Researcher: The target is spore coat protein I from Clostridium botulinum CFSAN001627, possibly just one domain of it. The site is mostly helical, and the binder is a nanobody.

Target: MDNNDIWVIDFDKCKYDYCALDISYCLRRLLRRDGTKWNVELTINFLNQYEKYNTLTIDDYKYILSYLAFPQKYWKISRDYYANISKCNKKAFMSLIEKAVVQHEDQLTFARKFTEYIEFKFGVKL

Starting binder: QVQLQESGGGLVQAGGSLRLSCAASGNTEGIILMGWYRQAPGKERELVASIESSGTINYADSVKGRFTISRDNAKNTVYLQMNSLKPEDTAVYYCAALKFEYDGSNPPSSRLKTYWGQGTQVTVSS

Predicted starting complex, target first:
């Protein structure tokens, strides 16, 4: 089984940020696809399969949650607005923000459910 | 609906052992995690041990090396073997399960739901 191909040379040098970041990046791409719609089961199943071969700590789970809950669409829109402020149409910017808010609801629901899972799994309150 | 039935509690002297069992019945498909929590008088409920359907196990630091959680998948039953019991282990022990449930919508929407048993008393005398 080749889930190890992803981490072969760097495992003894794999830091928390590297492993959790790669997982988070992969999960975010999957969760933004139309067919998945931020499905929390997909995320938990993915992590359960990963954990058959690699231990994930509560800190790894916190990192993954934080990364996936981060409003990247808002950040990107804000960055582009300030980078081109002299060319920015305020109505167009607000329209993009409003669209991002609508799409954000699935992400918020995901974050709530994933938080409940982590809290139950580790016996903590986040 | 899932019903959780604990058994195996009782009174035991310090240094003794008990084995708790928790049988899950009803609609058990979709259970992703089962575990044991405990609550001593005047204290908050705390994780003792959890086991995922994948086999991943977590223990509270206070019980590591003394308690062992295991699962019989054919019977939907989890066990907690408690060795080297201390008076501090006196509590009501609750079985808990975390389950995905679908609401029948299109596209499917799932909920994470927690089920709790009624609890079984464990008393460790000095």
């Amino acid at each position: 089984m080749d889930n190890n191909d992803i981490w072969v040379i760097d495992f003894d040098k794999c830091k928390y940020d590297y492993c959790a970041l790669d997982i988070s990046y992969c999960l975010r791409r999957l969760l933004r696809r139309d067919g998945t719609k931020w499905n929390v089961e997909l995320t938990i199943n993915f992590l359960n399969q990963y954990e058959k071969y690699n231990t994930l700590t509560i800190d790894d789970y916190k990192y993954i949650l934080s990364y996936l809950a981060f409003p990247q669409k808002y950040w990107k829109i804000s960055r582009d607005y300030y980078a081109n402020i002299s060319k920015c149409n305020k109505k167009a910017f607000m329209s993009l923000i409003e669209k991002a808010v609508v799409q954000h609801e699935d992400q918020l629901t995901f974050a709530r459910k994933f938080t409940e899972y982590i809290e139950f799994k580790f016996g903590v309150k986040l | 609906q899932v019903q959780l039935q604990e058994s195996g509690g009782g009174l035991v002297q310090a240094g003794g052992s008990l084995r708790l069992s928790c049988a899950a019945s009803g609609n058990t498909e979709g259970i992703i995690l089962m575990g044991w929590y405990r609550q001593a008088p005047g204290k908050e409920r705390e994780l003792v041990a959890s086991i995922e359907s994948s086999g991943t196990i977590n223990y509270a630091d206070s019980v590591k090396g003394r308690f062992t959680i295991s699962r019989d998948n054919a019977k939907n039953t989890v066990y907690l073997q408690m060795n080297s019991l201390k008076p501090e282990d006196t509590a009501v022990y609750y079985c808990a399960a975390l389950k995905f449930e679908y609401d029948g919508s299109n596209p499917p929407s799932s909920r994470l739901k927690t089920y709790w048993g009624q609890g079984t008393q464990v008393t460790v005398s000095s």

Modeller: The site spans target stretches N39 to K52 and K113 to G123. Numbering runs sequentially along each chain, not by an antibody scheme. Every structure and change in binding here is computed, not measured.

Researcher: The starting binder is our reference, the best design so far. Say what E52R with L112Y does to the interaction.

Modeller: It is predicted to loosen greatly, with no reliable pose. In CDR2, E52 hydrogen-bonds to target N48 and Y117 and pairs with K121, while CDR3's L112 rests on target K113. Charge reversal or added bulk could be responsible.

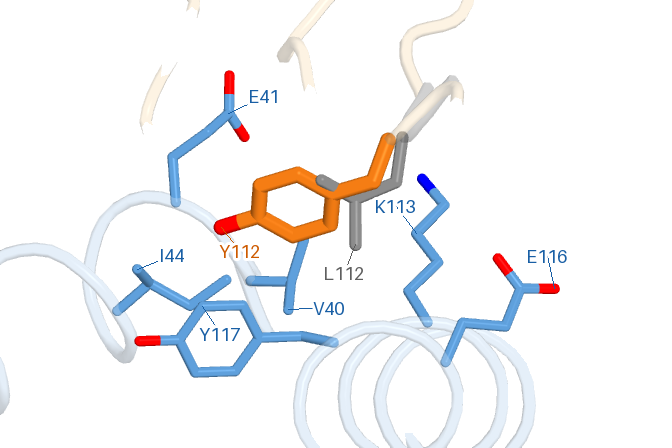
L112Y laid onto the reference pose near target K113, E116 and Y117, with the old side chain gray, the new orange and target residues blue. These views use one predicted model apiece and draw its polar contacts as dashes; a bond that most other predictions lack is treated as absent in the text.

Researcher: Where does the E52M, Y102N mutant land relative to the reference?

Modeller: Far below it, and its predicted placement is uncertain. Methionine cannot replace E52's polar bonds, and shortening Y102 in CDR3 may cost its hydrogen bond to target E41.

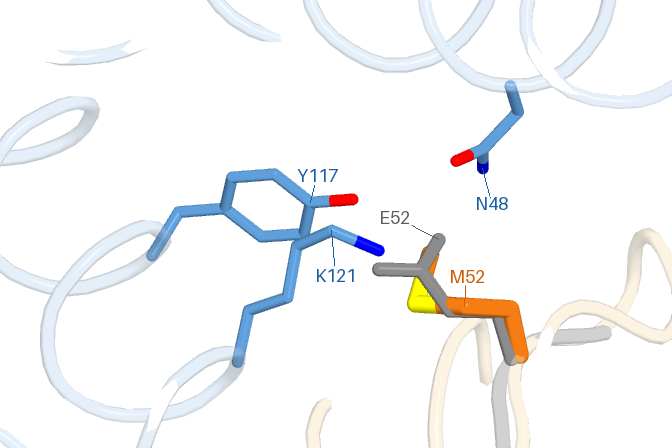
E52M with target N48, Y117 and K121.

Researcher: Would F100G, Y102H and T114D, all in CDR3, change binding?

Modeller: Essentially no, by prediction. Glycine gives up F100's packing on target V40, E41 and I44, but binder L112 picks up V40 and I44, perhaps compensating. H102 keeps the bond to target E41, and D114 still lies against F120.

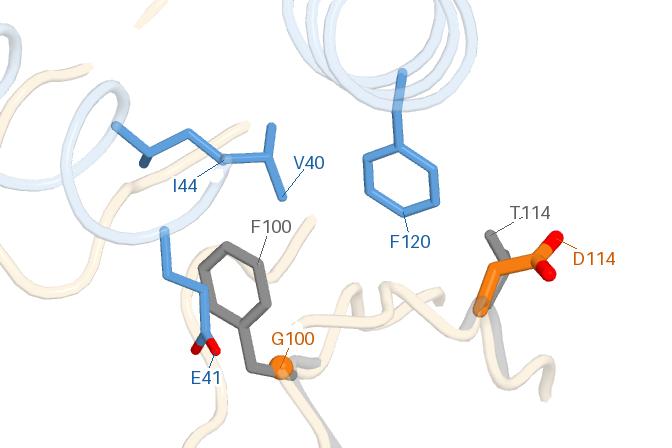
F100G and T114D with target V40, E41, I44 and F120.

Researcher: Say what L33H, A97S, L98P and L112F do together.

Modeller: They sharply loosen the modelled interaction, leaving no dependable pose. L33 in CDR1 and L98 in CDR3 both cover target F120, which A97 only grazes. Proline may disrupt that cover and distort the backbone, though the substitutions cannot be separated.

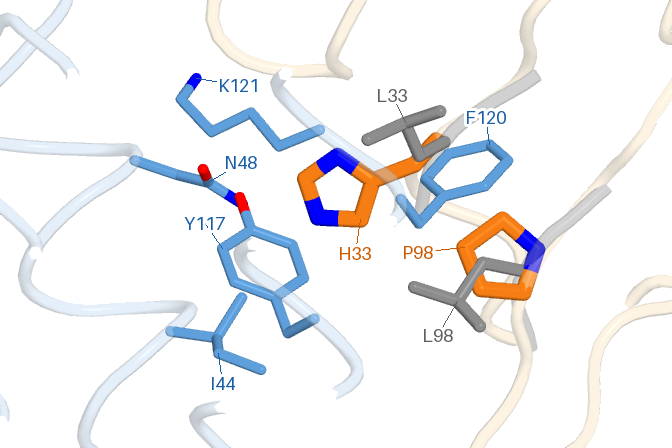
L33H and L98P with target Y117, F120 and K121.

Researcher: Where does F100L with Y102T land?

Modeller: On par, in the predictions. L100 packs only against target E41, T102 loses the hydrogen bond there, and binder E52 stops packing on target Y117. Neither aromatic ring seems essential.

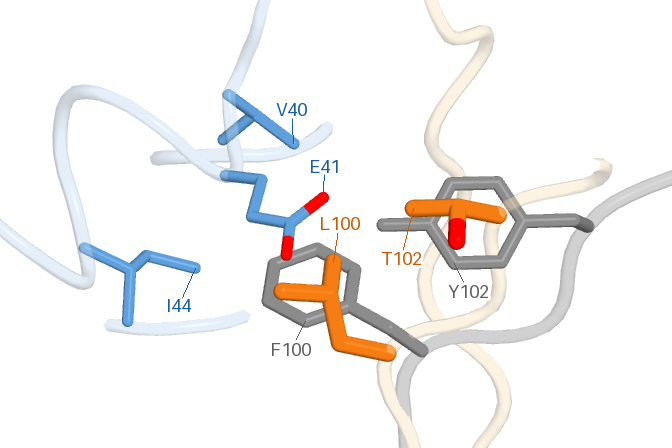
F100L and Y102T with target V40, E41 and I44.

Researcher: Would L33A with F100I bind any differently?

Modeller: Yes, more strongly by prediction, so this becomes the reference. A33 keeps target F120 but leaves K121, I100 retains only target E41, and framework Y37 stops packing on F120. These losses don't explain the gain, though less bulk may let the binder settle better.

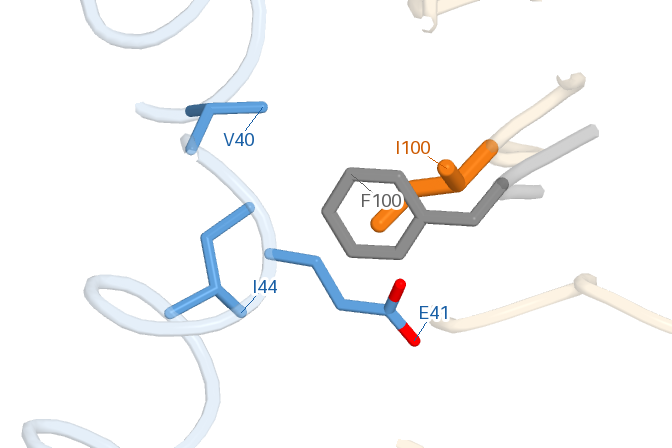
F100I with target V40, E41 and I44.

Researcher: Say what I32L with L112V does.

Modeller: Nothing notable; the predicted interaction holds. In CDR1, I32 packs on target I44 and Y117, whereas leucine only skims E41 and I44. V112 keeps target K113 but loses E116 and Y117. That packing appears dispensable.

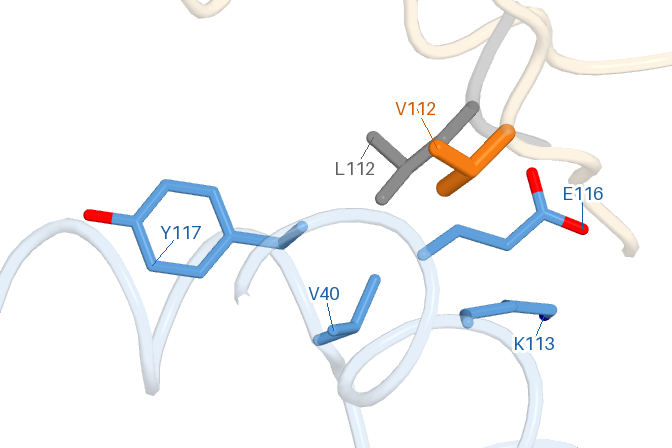
L112V with target K113, E116 and Y117.

Researcher: Where does the I32V, S50R, S109G mutant land?

Modeller: Far below in predicted binding, without a trustworthy pose. S50 in CDR2 hydrogen-bonds to the backbone of target K121, where arginine may not fit. Trimming I32 or loosening CDR3 at S109, which brushes target K113, could contribute.

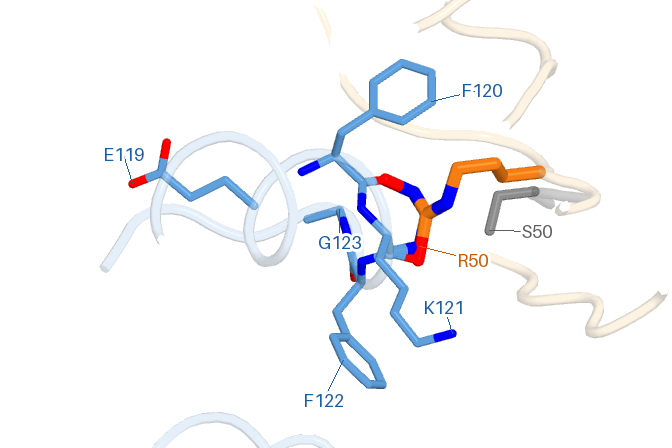
S50R with target F120, K121 and F122.

Researcher: Would A33S with I100V alter binding?

Modeller: Yes, it is expected to be weaker. The pair still touch target F120 and E41 respectively, and binder S110 even gains a bond to E41. The contacts give no clear cause, but a hydroxyl may suit F120's ring less than alanine does.

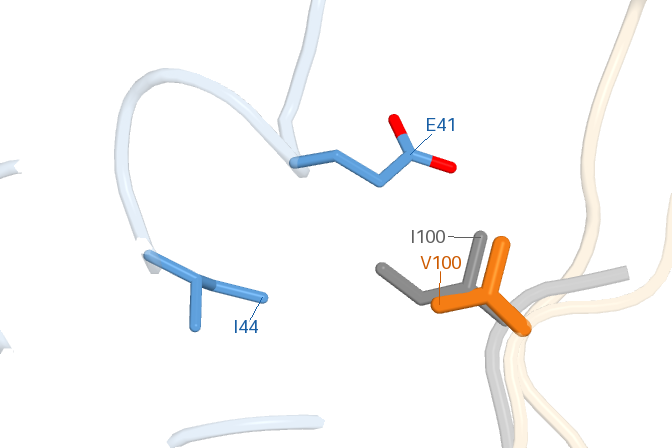
I100V with target E41 and I44.

Researcher: Say what S53R, N58T and S110K do.

Modeller: They tighten the predicted interaction and are carried forward. In CDR3, K110 keeps serine's backbone bond to target K113 and adds a salt bridge to E41, which loses its bond to binder Y102. In CDR2, T58 stays on target F122 but drops asparagine's bond to the K121 backbone, and position 53 still has no steady contact. The new charge pair may help, but it isn't isolated.

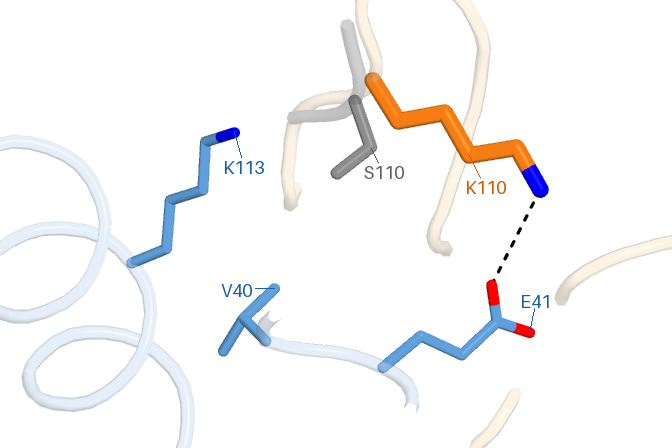
S110K with target V40, E41 and K113.

Researcher: Where does the G35V, T58I, L98R, S109L mutant land?

Modeller: Far below the reference, with the predicted pose in doubt. G35 in CDR1 lies just beside target F120, where valine may crowd, and arginine puts a charge where L98 meets target Y117 and F120. The other two could also matter.

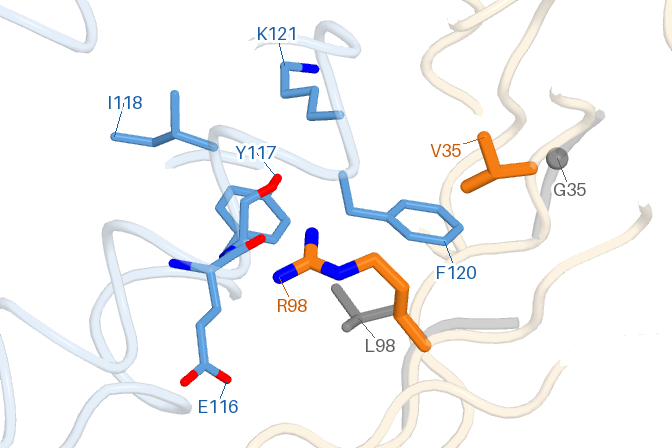
L98R and G35V laid onto the reference pose near target Y117 and F120.

Researcher: Would E52L, A96V, A97L and L98P make a difference?

Modeller: Yes, predicted binding is much weaker, and no pose is convincing. The CDR3 run from A96 to L98 faces target F120 and may not accept extra bulk or proline. L52 also lacks glutamate's polar bonding.

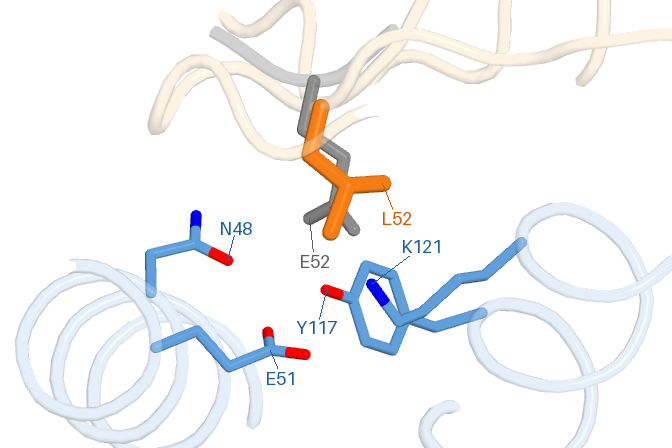
E52L laid onto the reference pose near target N48, Y117 and K121.

Researcher: Say what A33F, I100Q and R111E do.

Modeller: They greatly loosen the computed interaction, leaving placement unresolved. Phenylalanine may overfill the space between A33 and target F120. Q100 also makes the contact with target E41 polar, and E111 reverses a CDR3 charge that has no steady partner.

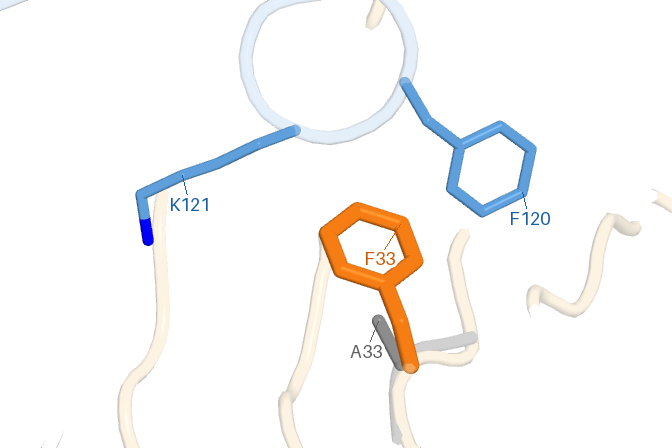
A33F with target F120 and K121.

Researcher: Where does the G35E, S50Y, L112V mutant land?

Modeller: Far below by prediction, with no secure pose. L112V was tolerated earlier, so suspicion falls on burying a charge beside target F120 or forcing tyrosine against the K121 backbone.

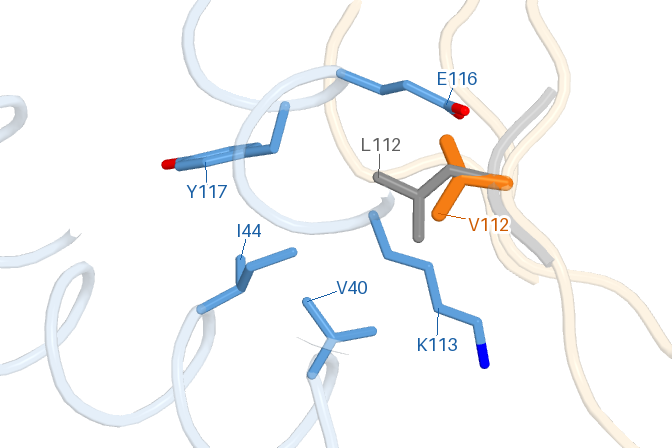
L112V laid onto the reference pose near target K113, E116 and Y117.

Researcher: Would S54Q, A96K and K110Q change binding?

Modeller: Yes, it is modelled as weaker. In CDR2, Q54 adds bonds to target N45 and Q49 beyond serine's contact with N48. Q110 trades the target E41 salt bridge for N39 and V40, while binder R53 and Y102 engage E41. K96 still touches target F120, but binder S50, T58 and T114 lose target K121, F122 and F120 respectively. Those losses seem to outweigh the new bonds.

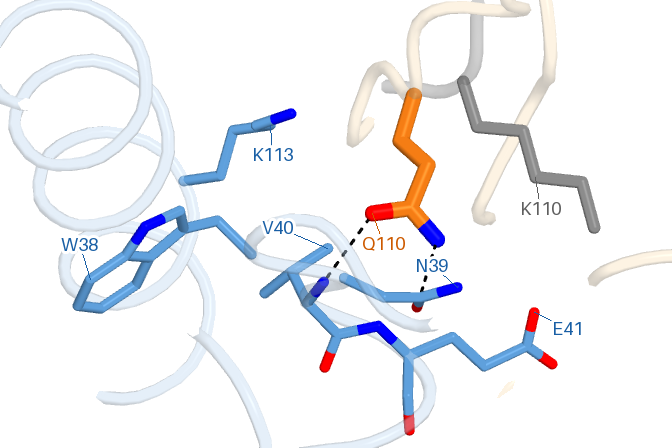
K110Q with target N39, V40, E41 and K113.

Researcher: Say what E52D, L98P and I100R do.

Modeller: The predicted interaction loosens drastically, with no credible pose. Aspartate keeps the charge with less reach toward target K121, and arginine replaces I100's packing on target E41. Proline again removes the leucine over target Y117 and F120, a plausible cause.

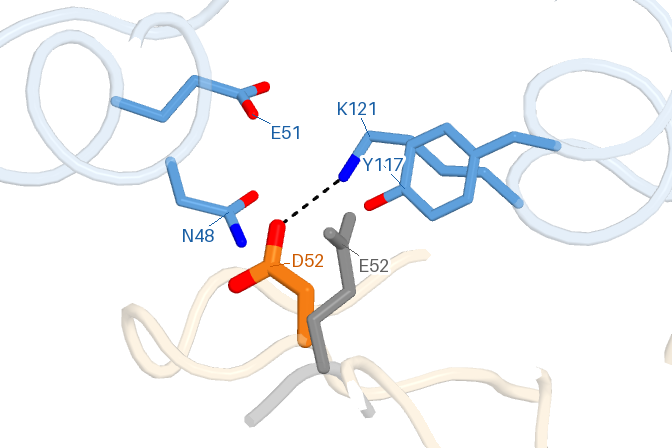
E52D with target N48, Y117 and K121.

Researcher: Where does the I32L, E52T, T56I, K110S mutant land?

Modeller: Above the reference in predicted binding, and it takes over. T52 gives up target Y117 and the K121 salt bridge, but bonds to N48 and removes a negative charge near E51. In CDR2, I56 packs on target N48, E51 and K52, where threonine made only glancing contact. L32 shifts to target E41. S110 gives up the E41 salt bridge but adds a bond to target K113. Binder R53 now engages target E41 and N45, and T58 bonds to K121. Better packing and less repulsion may share the credit.

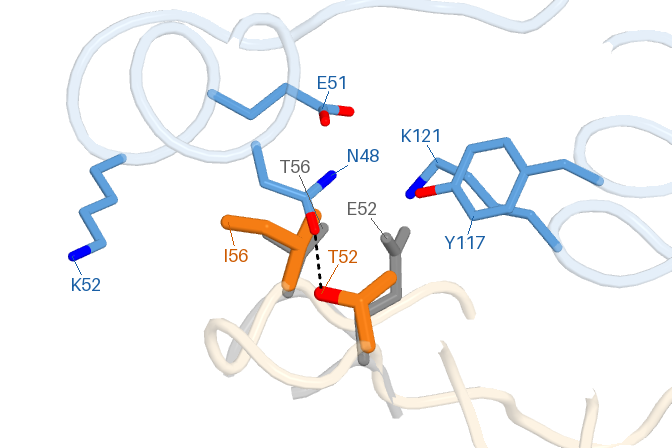
E52T and T56I with target N48, E51, K52, Y117 and K121.

Researcher: Would G35E with I100P bind differently?

Modeller: Yes, far more weakly by prediction, and the pose is unreliable. Glutamate again puts bulk and charge beside target F120, while proline may bend CDR3 where I100 meets target E41.

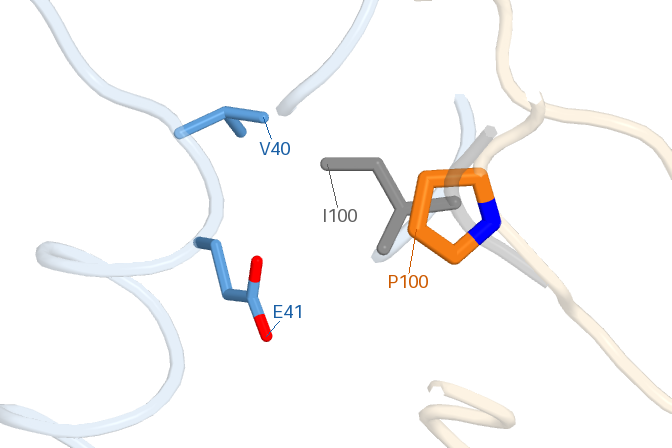
I100P laid onto the reference pose near target V40 and E41.

Researcher: Which design is best overall?

Modeller: The one differing from the start by I32L, L33A, E52T, S53R, T56I, N58T and F100I. It has a confident modelled interface and is predicted to bind far better than the start.

Final binder: QVQLQESGGGLVQAGGSLRLSCAASGNTEGILAMGWYRQAPGKERELVASITRSGIITYADSVKGRFTISRDNAKNTVYLQMNSLKPEDTAVYYCAALKIEYDGSNPPSSRLKTYWGQGTQVTVSS

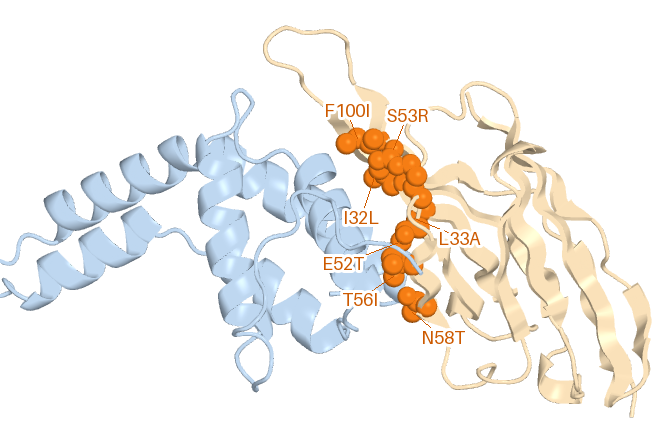
The final complex, with the target pale blue, the binder pale orange and side chains that differ from the start as orange spheres.

Researcher: What does this target want from a binder?

Modeller: The predictions favor a snug, largely nonpolar seat for target F120, made from binder A33, G35, A96, L98 and T114. Binder Y37 and S50 hydrogen-bond to the target backbone at F120 and K121, while L47 and T58 cover F122.

On the other helix, they favor small, polar T52 at target N48, hydrophobic I56 beside it, and a positive side chain, here R53, for target E41. Binder positions 32, 100, 102 and 112 accept some variation.

They disfavor bulk at binder positions 33, 35 and 50, charge at 35 or 96, proline or arginine at 98, and new polar bonds that cost the grip on target F120 to F122. Because substitutions always came in groups, each preference remains an inference.